# Fitting an antibody to an acidic patch on a barrel domain

How do you grip a surface where glutamates surround a small, greasy patch? Carboxylates give up water reluctantly and need polar partners in return, while prolines and valines suit a close hydrophobic fit. Our binder, an antibody Fv, has to handle both on a Stress responsive A/B Barrel Domain protein from Planctomycetota.

Here is the target: MAVEHIVWVKFNDGVSEEKKAELVDGLKGLESKVPGIERFTIGKNFTDRAKGFGLGFVVTLESKEALKVYAEHPEHVKVAVELKANAELMAMDYEF

And here is our starting design: VH: QVQLVQSGAEVKKPGSSVKVSCKASGGTFSRLVVSWVRQAPGQGLEWMGGIIPRFGTTNYAQKFQGRVTITADESTSTAYMELSSLRSEDTAVYYCARGGERARGFTMAVWGQGTTVTVSS VL: QSVLTQPPSVSEAPRQRVTISCSGSSSNIGLIPVNWYQQLPGKAPKLLIYYDKRRPSGVSDRFSGSKSGTSASLAISGLQSEDEADYYCAALQVINNTWVFGGGTQLTVL

Modelled complex:
């Protein structure tokens, strides 16, 4: 069964637009570097129901095994550390 | 239903190059890693490198770094492996392989028939 | 001198069970799903086991895979003469995204 890995991002106060763009580019780059990603989408929130979270991304992974690889992959860890230093995150994972 | 059909056998002189083709039919080409694996007579399987055609991302085994070039053409669903500065030790059967419908990012599920490359002086 | 270590050969009588080991590290088998490939004499390799223990369609349930820590095992039950082949484990090296095969195990059914 495939997995949707869904992440909501609320950038910390004072994070520059340049830094935000750098982090978004790093996330986009994961699709070509981490095995098992079926699809990647990322975008700015445009409604008022996200409790202040302004960015979202969805990583479609081929399996739970692929999700474990993704979570621990060195390229993902690099991006994740930088993202967590600059933002509050929420994540949800489900099989489909 | 996916098939990988490779180009025919080659006889090469030392110091030359060889370029082997691998045409995919009956499936998705762009997102699946195409790997190249060789096997010298009486020896085991040796992964040489791979490419993700959509991104052009390549990875090469250290042993072949600098001598191997892997490319892909999405319009023809064909991957290529070029090995330069050939030596007698490069005599082998060269396979292409690709991920299947399941475990796409983690398997070599579909294999070509192999291409014999003989390097003789 | 493979990163994944397999015994060079194993043998067993018909109808018996044999296991083939594959030892790796935390940077491959410990994280990455292990595959097993069967190579019959004169043929291209064939995917036998993926995701440590799953069988592709058309592979007999006499073949099973398992993993513990950084070691994997292929078991073949009810051995038949057509099981005589070379068997390879494989996994991705995460640090540099390169695949590695074990050295291969030649199975003889005696």
């Amino acid at each position: 069964m495939a997995v949707e890995h869904i992440v909501w991002v609320k950038f910390n106060d004072g994070v520059s637009e340049e830094k935000k763009a750098e982090l978004v580019d790093g996330l986009k780059g994961l699709e070509s570097k981490v095995p098992g990603i079926e699809r990647f989408t990322i975008g700015k929130n445009f409604t008022d129901r996200a409790k202040g979270f302004g960015l979202g991304f969805v990583v479609t992974l081929e399996s739970k095994e692929a999700l474990k690889v993704y979570a621990e992959h060195p390229e993902h860890v690099k991006v994740a550390v930088e993202l967590k230093a600059n933002a509050e995150l929420m994540a949800m994972d489900y099989e489909f | 239903q996916v098939q990988l059909v490779q180009s025919g056998a080659e006889v090469k002189k030392p110091g030359s190059s060889v370029k082997v083709s691998c045409k995919a039919s009956g499936g998705t080409f762009s997102r699946l890693v195409v790997s190249w694996v060789r096997q010298a007579p009486g020896q085991g399987l040796e992964w040489m490198g791979g490419i993700i055609p959509r991104f052009g991302t390549t990875n090469y085994a250290q042993k072949f770094q600098g001598r191997v070039t892997i490319t892909a053409d999405e319009s023809t669903s064909t991957a290529y492996m070029e090995l330069s500065s050939l030596r007698s030790e490069d005599t082998a059967v060269y396979y292409c392989a690709r991920g299947g419908e399941r475990a796409r990012g983690f398997t070599m599920a579909v294999w070509g028939q192999g291409t014999t490359v003989t390097v003789s002086s | 001198q493979s990163v994944l270590t397999q015994p060079p050969s194993v043998s067993e009588a018909p109808r018996q069970r044999v296991t083939i080991s594959c030892s790796g590290s935390s940077s491959n088998i410990g994280l990455i799903p292990v595959n097993w490939y069967q190579q019959l004499p004169g043929k291209a390799p064939k995917l036998l086991i993926y995701y440590d223990k799953r069988r592709p369609s058309g592979v007999s349930d006499r073949f099973s895979g398992s993993k513990s820590g950084t070691s994997a095992s292929l078991a073949i039950s009810g051995l038949q003469s057509e099981d005589e082949a070379d068997y390879y484990c494989a996994a991705l090296q995460v640090i540099n995204n390169t695949w590695v095969f074990g050295g291969g195990t030649q199975l003889t059914v005696l």

Every structure and outcome here is a model's prediction, not an experimental result. Binder residues are marked VH or VL, and numbering runs sequentially along each chain.

## 1. VL N97L

Built into the starting design, VL N97L is predicted to loosen binding greatly. The asparagine, in CDR-L3, hydrogen-bonds to target H73 and the backbone of target K33. A leucine side chain can do neither, and the model finds no reliable pose. Those lost polar partners are the likely explanation, and we keep asparagine.

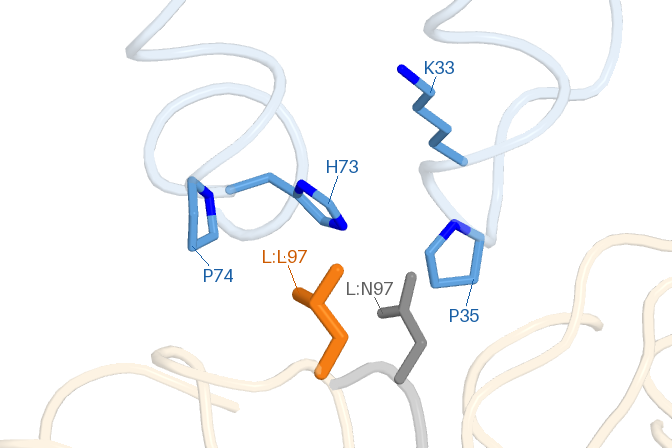
VL N97L near target K33, P35, H73 and P74, with the old side chain gray, the new one orange and target residues blue. Dashes in these pictures mark polar contacts in a single prediction; the text goes by what most predictions agree on, which may be fewer bonds.

## 2. VH F55R

VH F55R is likely beneficial for binding, and it gives us the best design so far. In CDR-H2, phenylalanine rests against target E31 and S32, whereas arginine only grazes E31. A positive charge may suit that acidic edge better.

Notice the changes elsewhere. VL L31 and VL V94 gain packing on target H73, while VL N97 loses its hydrogen bond to it. VH R31 loses its salt bridge to target E31, and VL I32 leaves target V69. So the benefit need not be local.

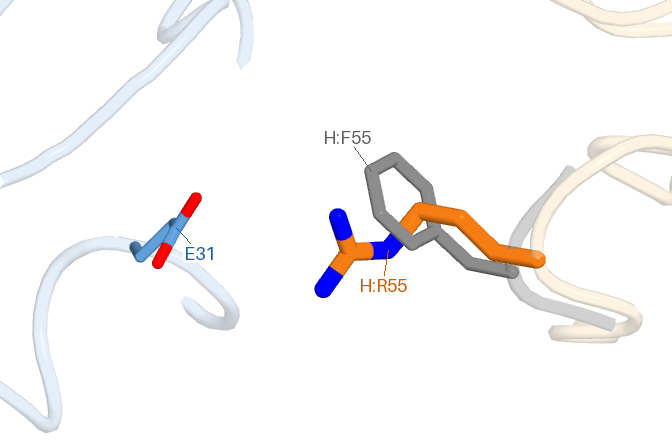
VH F55R beside target E31, with the old binder laid onto the new pose.

## 3. VL Y51D

Per the model, VL Y51D probably lowers affinity sharply. This CDR-L2 tyrosine hydrogen-bonds to target E62 and S63 and lies against S63 and E65. With aspartate, no convincing complex emerges, plausibly because we remove the ring and put a negative charge near two glutamates. Tyrosine stays.

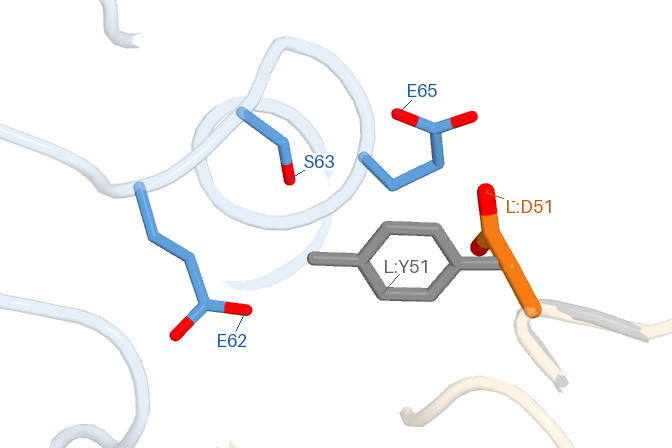
VL Y51D laid onto the earlier pose, with target E62, S63 and E65.

## 4. VH F106R

Engineered into the best design so far, VH F106R is expected to weaken binding severely. From CDR-H3, phenylalanine covers target P35, G36, E62, A66 and V69, a mostly nonpolar surface. The arginine variant has no dependable pose. Burying a charge here presumably costs more than E62 could repay, so we retain the ring.

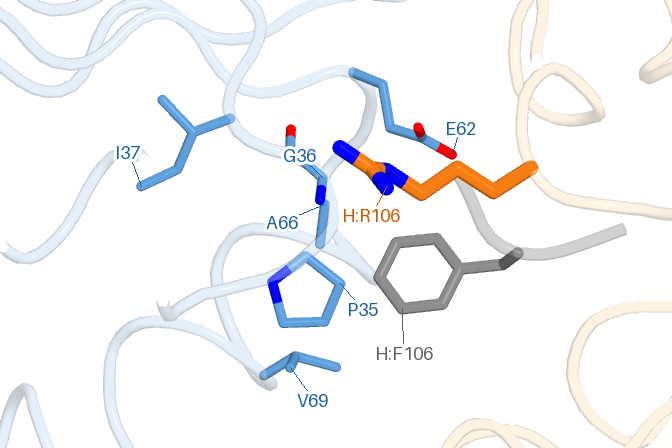
VH F106R laid onto the earlier pose, with target P35, G36, I37, E62, A66 and V69.

## 5. VL P33L

VL P33L is likely detrimental to binding, relative to the best design so far. This CDR-L1 proline touches target V69. Leucine keeps that contact and reaches target E65, and VL N97 regains its bond to target H73. But VL L31 comes away from target V69, E72 and H73. The neighbor's loss seems to outweigh the gains, and proline remains.

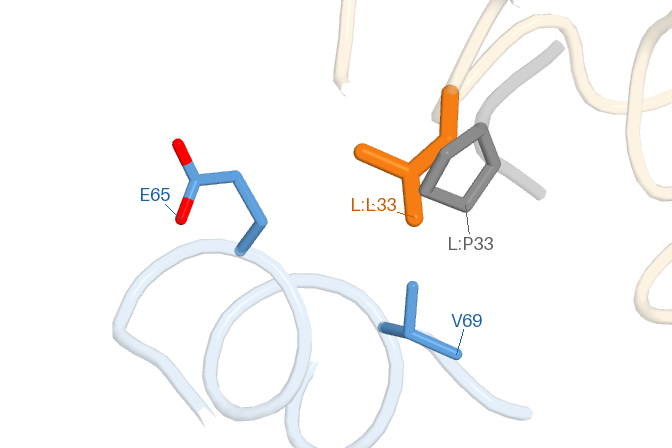
VL P33L with target E65 and V69.

## 6. VH G105N and VL Y51R

According to the model, VH G105N with VL Y51R probably cuts affinity steeply. Beforehand, both the CDR-H3 glycine's backbone and the tyrosine hydrogen-bond to target E62, and the tyrosine also engages target S63 and E65. Afterward, the binder's placement is uncertain. Either mutation could disturb that network, and we take neither.

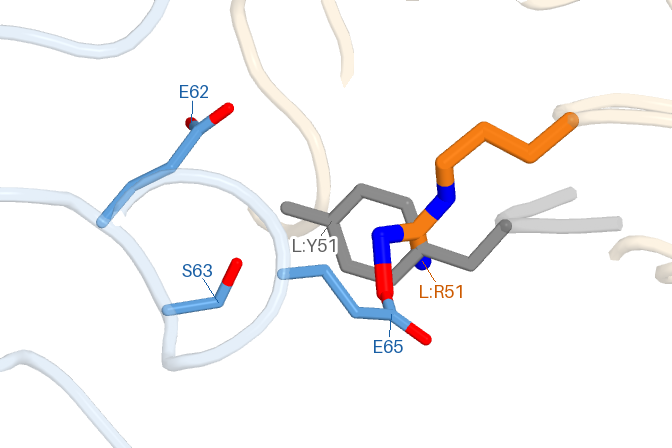
VL Y51R with target E62, S63 and E65.

## 7. VL V94D

Introducing VL V94D loosens predicted binding by a wide margin. Valine, in CDR-L3, sits against target H73 and P74, while the aspartate variant cannot be placed with confidence. A carboxylate is probably a poor partner for these rings, since it must shed water to meet them. We keep valine.

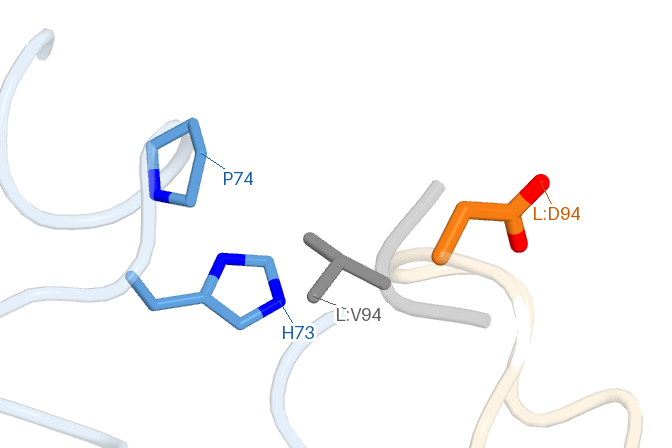
VL V94D laid onto the earlier pose, with target H73 and P74.

## 8. VH V34I and VL P33L

Together, VH V34I and VL P33L are likely very harmful to binding. The contacts shift as in step 5: the new leucine reaches target E65 and VL N97 bonds to target H73, but VL L31 loses its packing. VH position 34, in CDR-H1, has no persistent target contact with either side chain. Because the pair fares worse than VL P33L alone, isoleucine appears to add a cost that the contacts don't explain. Both are dropped.

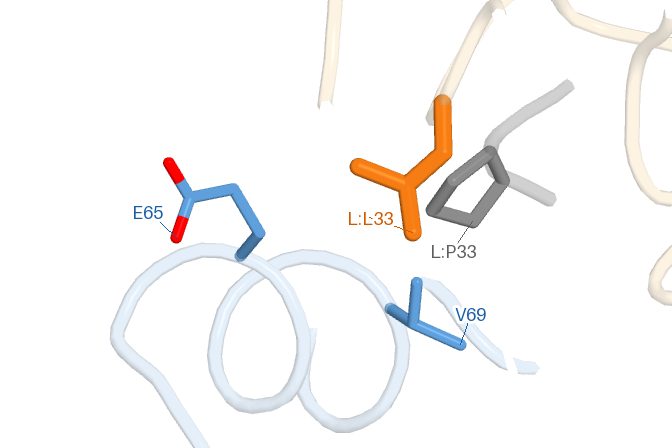
VL P33L in the double mutant, with target E65 and V69.

## 9. VH A103E

Per the model, VH A103E probably leaves affinity about the same. Alanine at this CDR-H3 position now only brushes target E62, and glutamate does likewise. You might expect repulsion, but perhaps the new charge can stay out in water. With no clear gain, we continue with alanine.

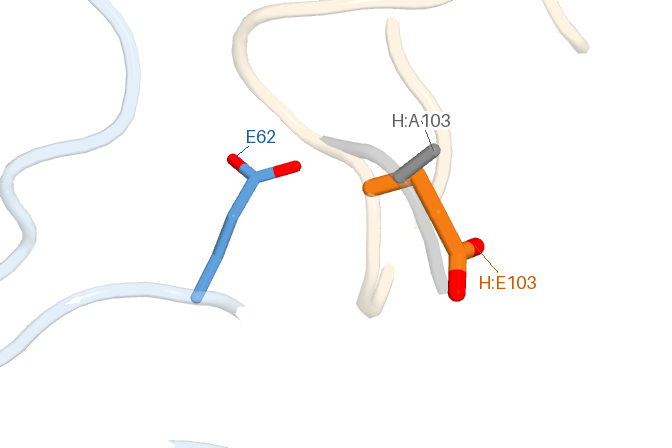
VH A103E beside target E62.

## 10. VL L92W

Placed in the best design so far, VL L92W greatly weakens computed binding. Both side chains reach target P35 from CDR-L3. With tryptophan, however, VL L31 loses target V69, and VL N97 loses its hydrogen bond to the target K33 backbone. The bulky ring may be displacing its neighbors, and leucine stays.

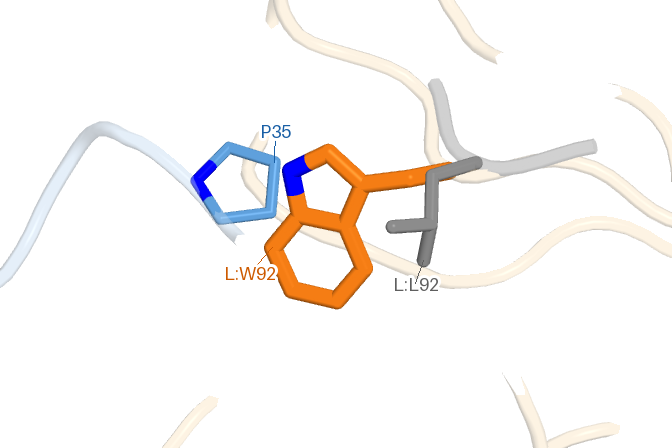
VL L92W beside target P35.

## 11. VH A103Y and VL L31Y

The combination of VH A103Y and VL L31Y is likely to damage binding badly. The alanine hardly meets target E62, whereas the CDR-L1 leucine fits against target V69, E72 and H73. With two tyrosines, we get no trustworthy pose. Crowding is plausible, but we cannot assign it to either ring, and neither goes forward.

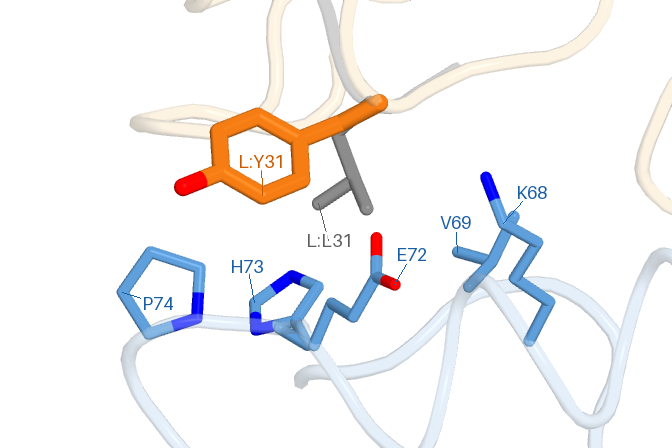
VL L31Y with target K68, V69, E72, H73 and P74.

## 12. VL R54D

The model suggests that VL R54D lowers affinity drastically. Arginine in CDR-L2 forms a salt bridge with target E65, and with aspartate the binding mode is unresolved. Losing the bridge is the simplest explanation, and like charges may add repulsion. We hold on to arginine.

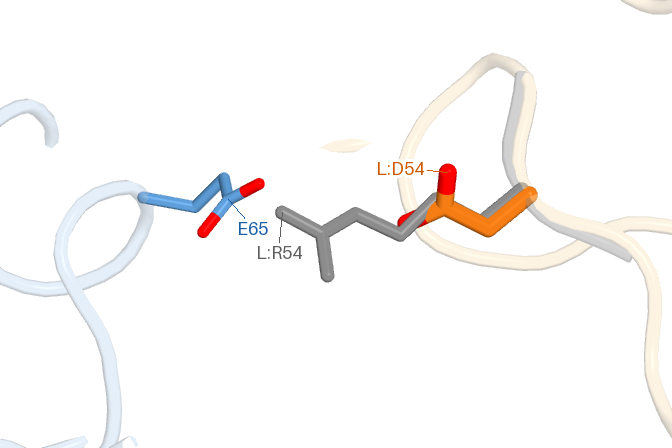
VL R54D laid onto the earlier pose, with target E65.

## 13. VL V94P

Added to the best design so far, VL V94P is predicted to make binding much weaker. Proline preserves valine's packing on target H73 and P74 and adds a backbone hydrogen bond to H73. VH A103 also gains a backbone bond to target E62. Yet VL L31 loses target V69 and H73. Proline may reshape the loop at that leucine's expense, so valine remains.

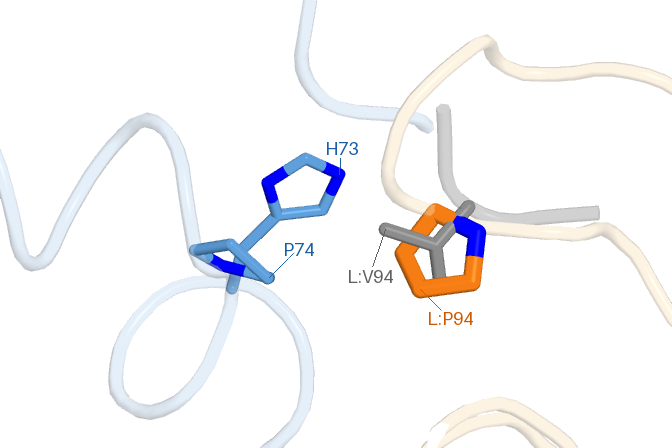
VL V94P with target H73 and P74.

## 14. VH R104N and VH G105S

VH R104N with VH G105S is likely beneficial for binding, and both enter the best design so far. These CDR-H3 positions keep their backbone hydrogen bonds to target E62. Serine adds packing on target P35 and hydrogen bonds to target E62 and the G36 backbone.

In exchange, the arginine's salt bridge to target E38 disappears, and target E62 loses its packing with VH F106 and its bond to VL Y51. The small hydroxyl is an attractive explanation, but neither mutation is tested alone, so the credit belongs to the pair.

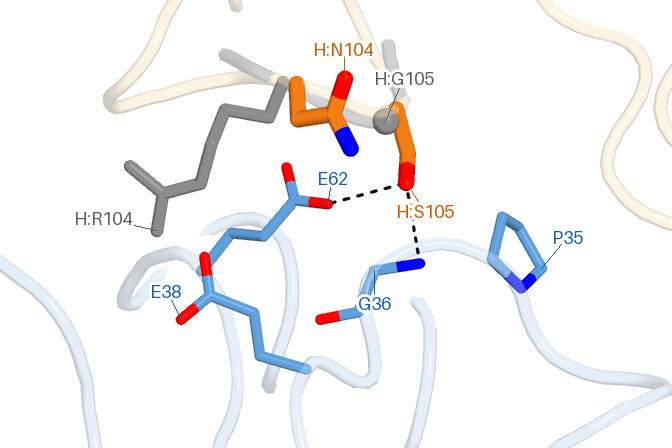
VH R104N and VH G105S with target P35, G36, E38 and E62.

## 15. VL R54G

Per the model, VL R54G probably brings a large drop in affinity. Glycine cannot replace the salt bridge to target E65, and no credible pose results. Unlike aspartate, it adds no negative charge, which suggests that the arginine itself matters, though extra loop flexibility could contribute. Arginine stays.

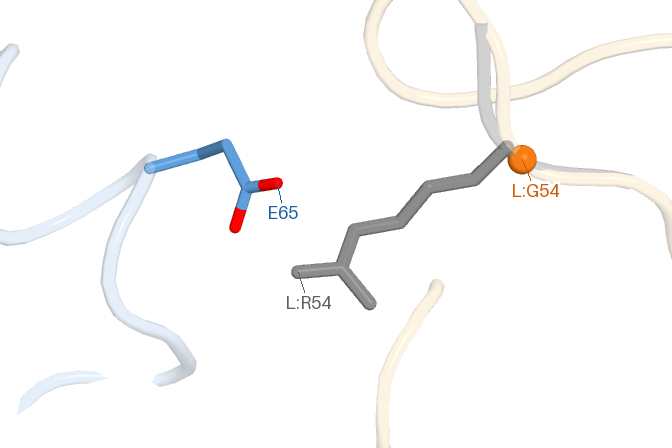
VL R54G laid onto the earlier pose, with target E65.

## 16. VH R31S

Engineered into the best design so far, VH R31S tightens predicted binding, and we keep it. This CDR-H1 arginine has lacked its salt bridge since step 2 and now just skims target E38. Serine makes no lasting contact. Removing a long, poorly paired side chain may help, but the contacts don't establish why.

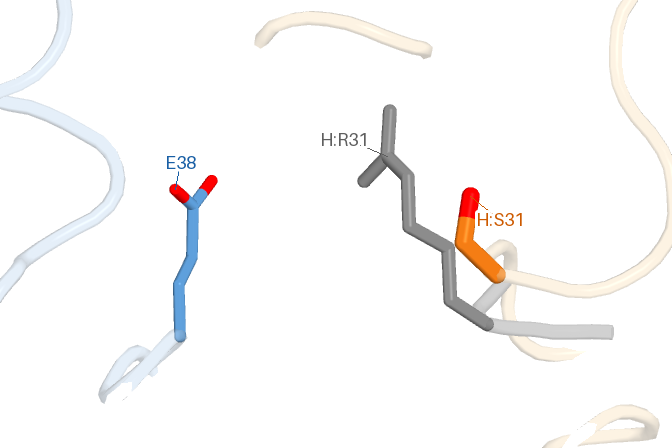
VH R31S beside target E38.

## What this target wants

The best design overall carries VH R31S, F55R, R104N and G105S, with VL unchanged. It is predicted to bind far better than the start, through a confidently modelled interface.

Here is its sequence: VH: QVQLVQSGAEVKKPGSSVKVSCKASGGTFSSLVVSWVRQAPGQGLEWMGGIIPRRGTTNYAQKFQGRVTITADESTSTAYMELSSLRSEDTAVYYCARGGERANSFTMAVWGQGTTVTVSS VL: QSVLTQPPSVSEAPRQRVTISCSGSSSNIGLIPVNWYQQLPGKAPKLLIYYDKRRPSGVSDRFSGSKSGTSASLAISGLQSEDEADYYCAALQVINNTWVFGGGTQLTVL

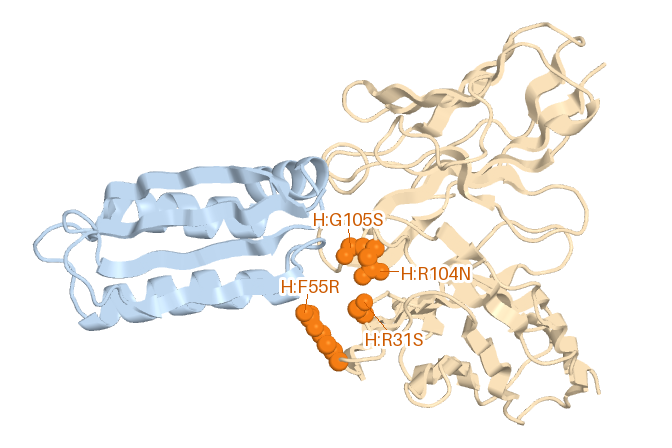
The whole final complex, with the target pale blue, the binder pale orange and side chains that differ from the start as orange spheres.

The predictions favor an aromatic ring at VH 106 over target P35, G36, A66 and V69. Around it, they favor modest nonpolar side chains: VL L31 and P33 on target V69, VL L92 on target P35, and VL V94 on target H73 and P74.

For the polar groups, they favor precisely placed partners. VH N104 and S105 engage target E62, VL Y51 meets target S63 and E65, VL R54 pairs with target E65, and VL N97 bonds to the target K33 backbone. At the edges, they prefer serine at VH 31 and arginine at VH 55, and tolerate glutamate at VH 103.

They argue against putting charge at the packing positions, removing those VL polar partners, or adding bulk or rigidity that dislodges VL L31. When a mutation gains a contact on this surface, always ask what its neighbors give up.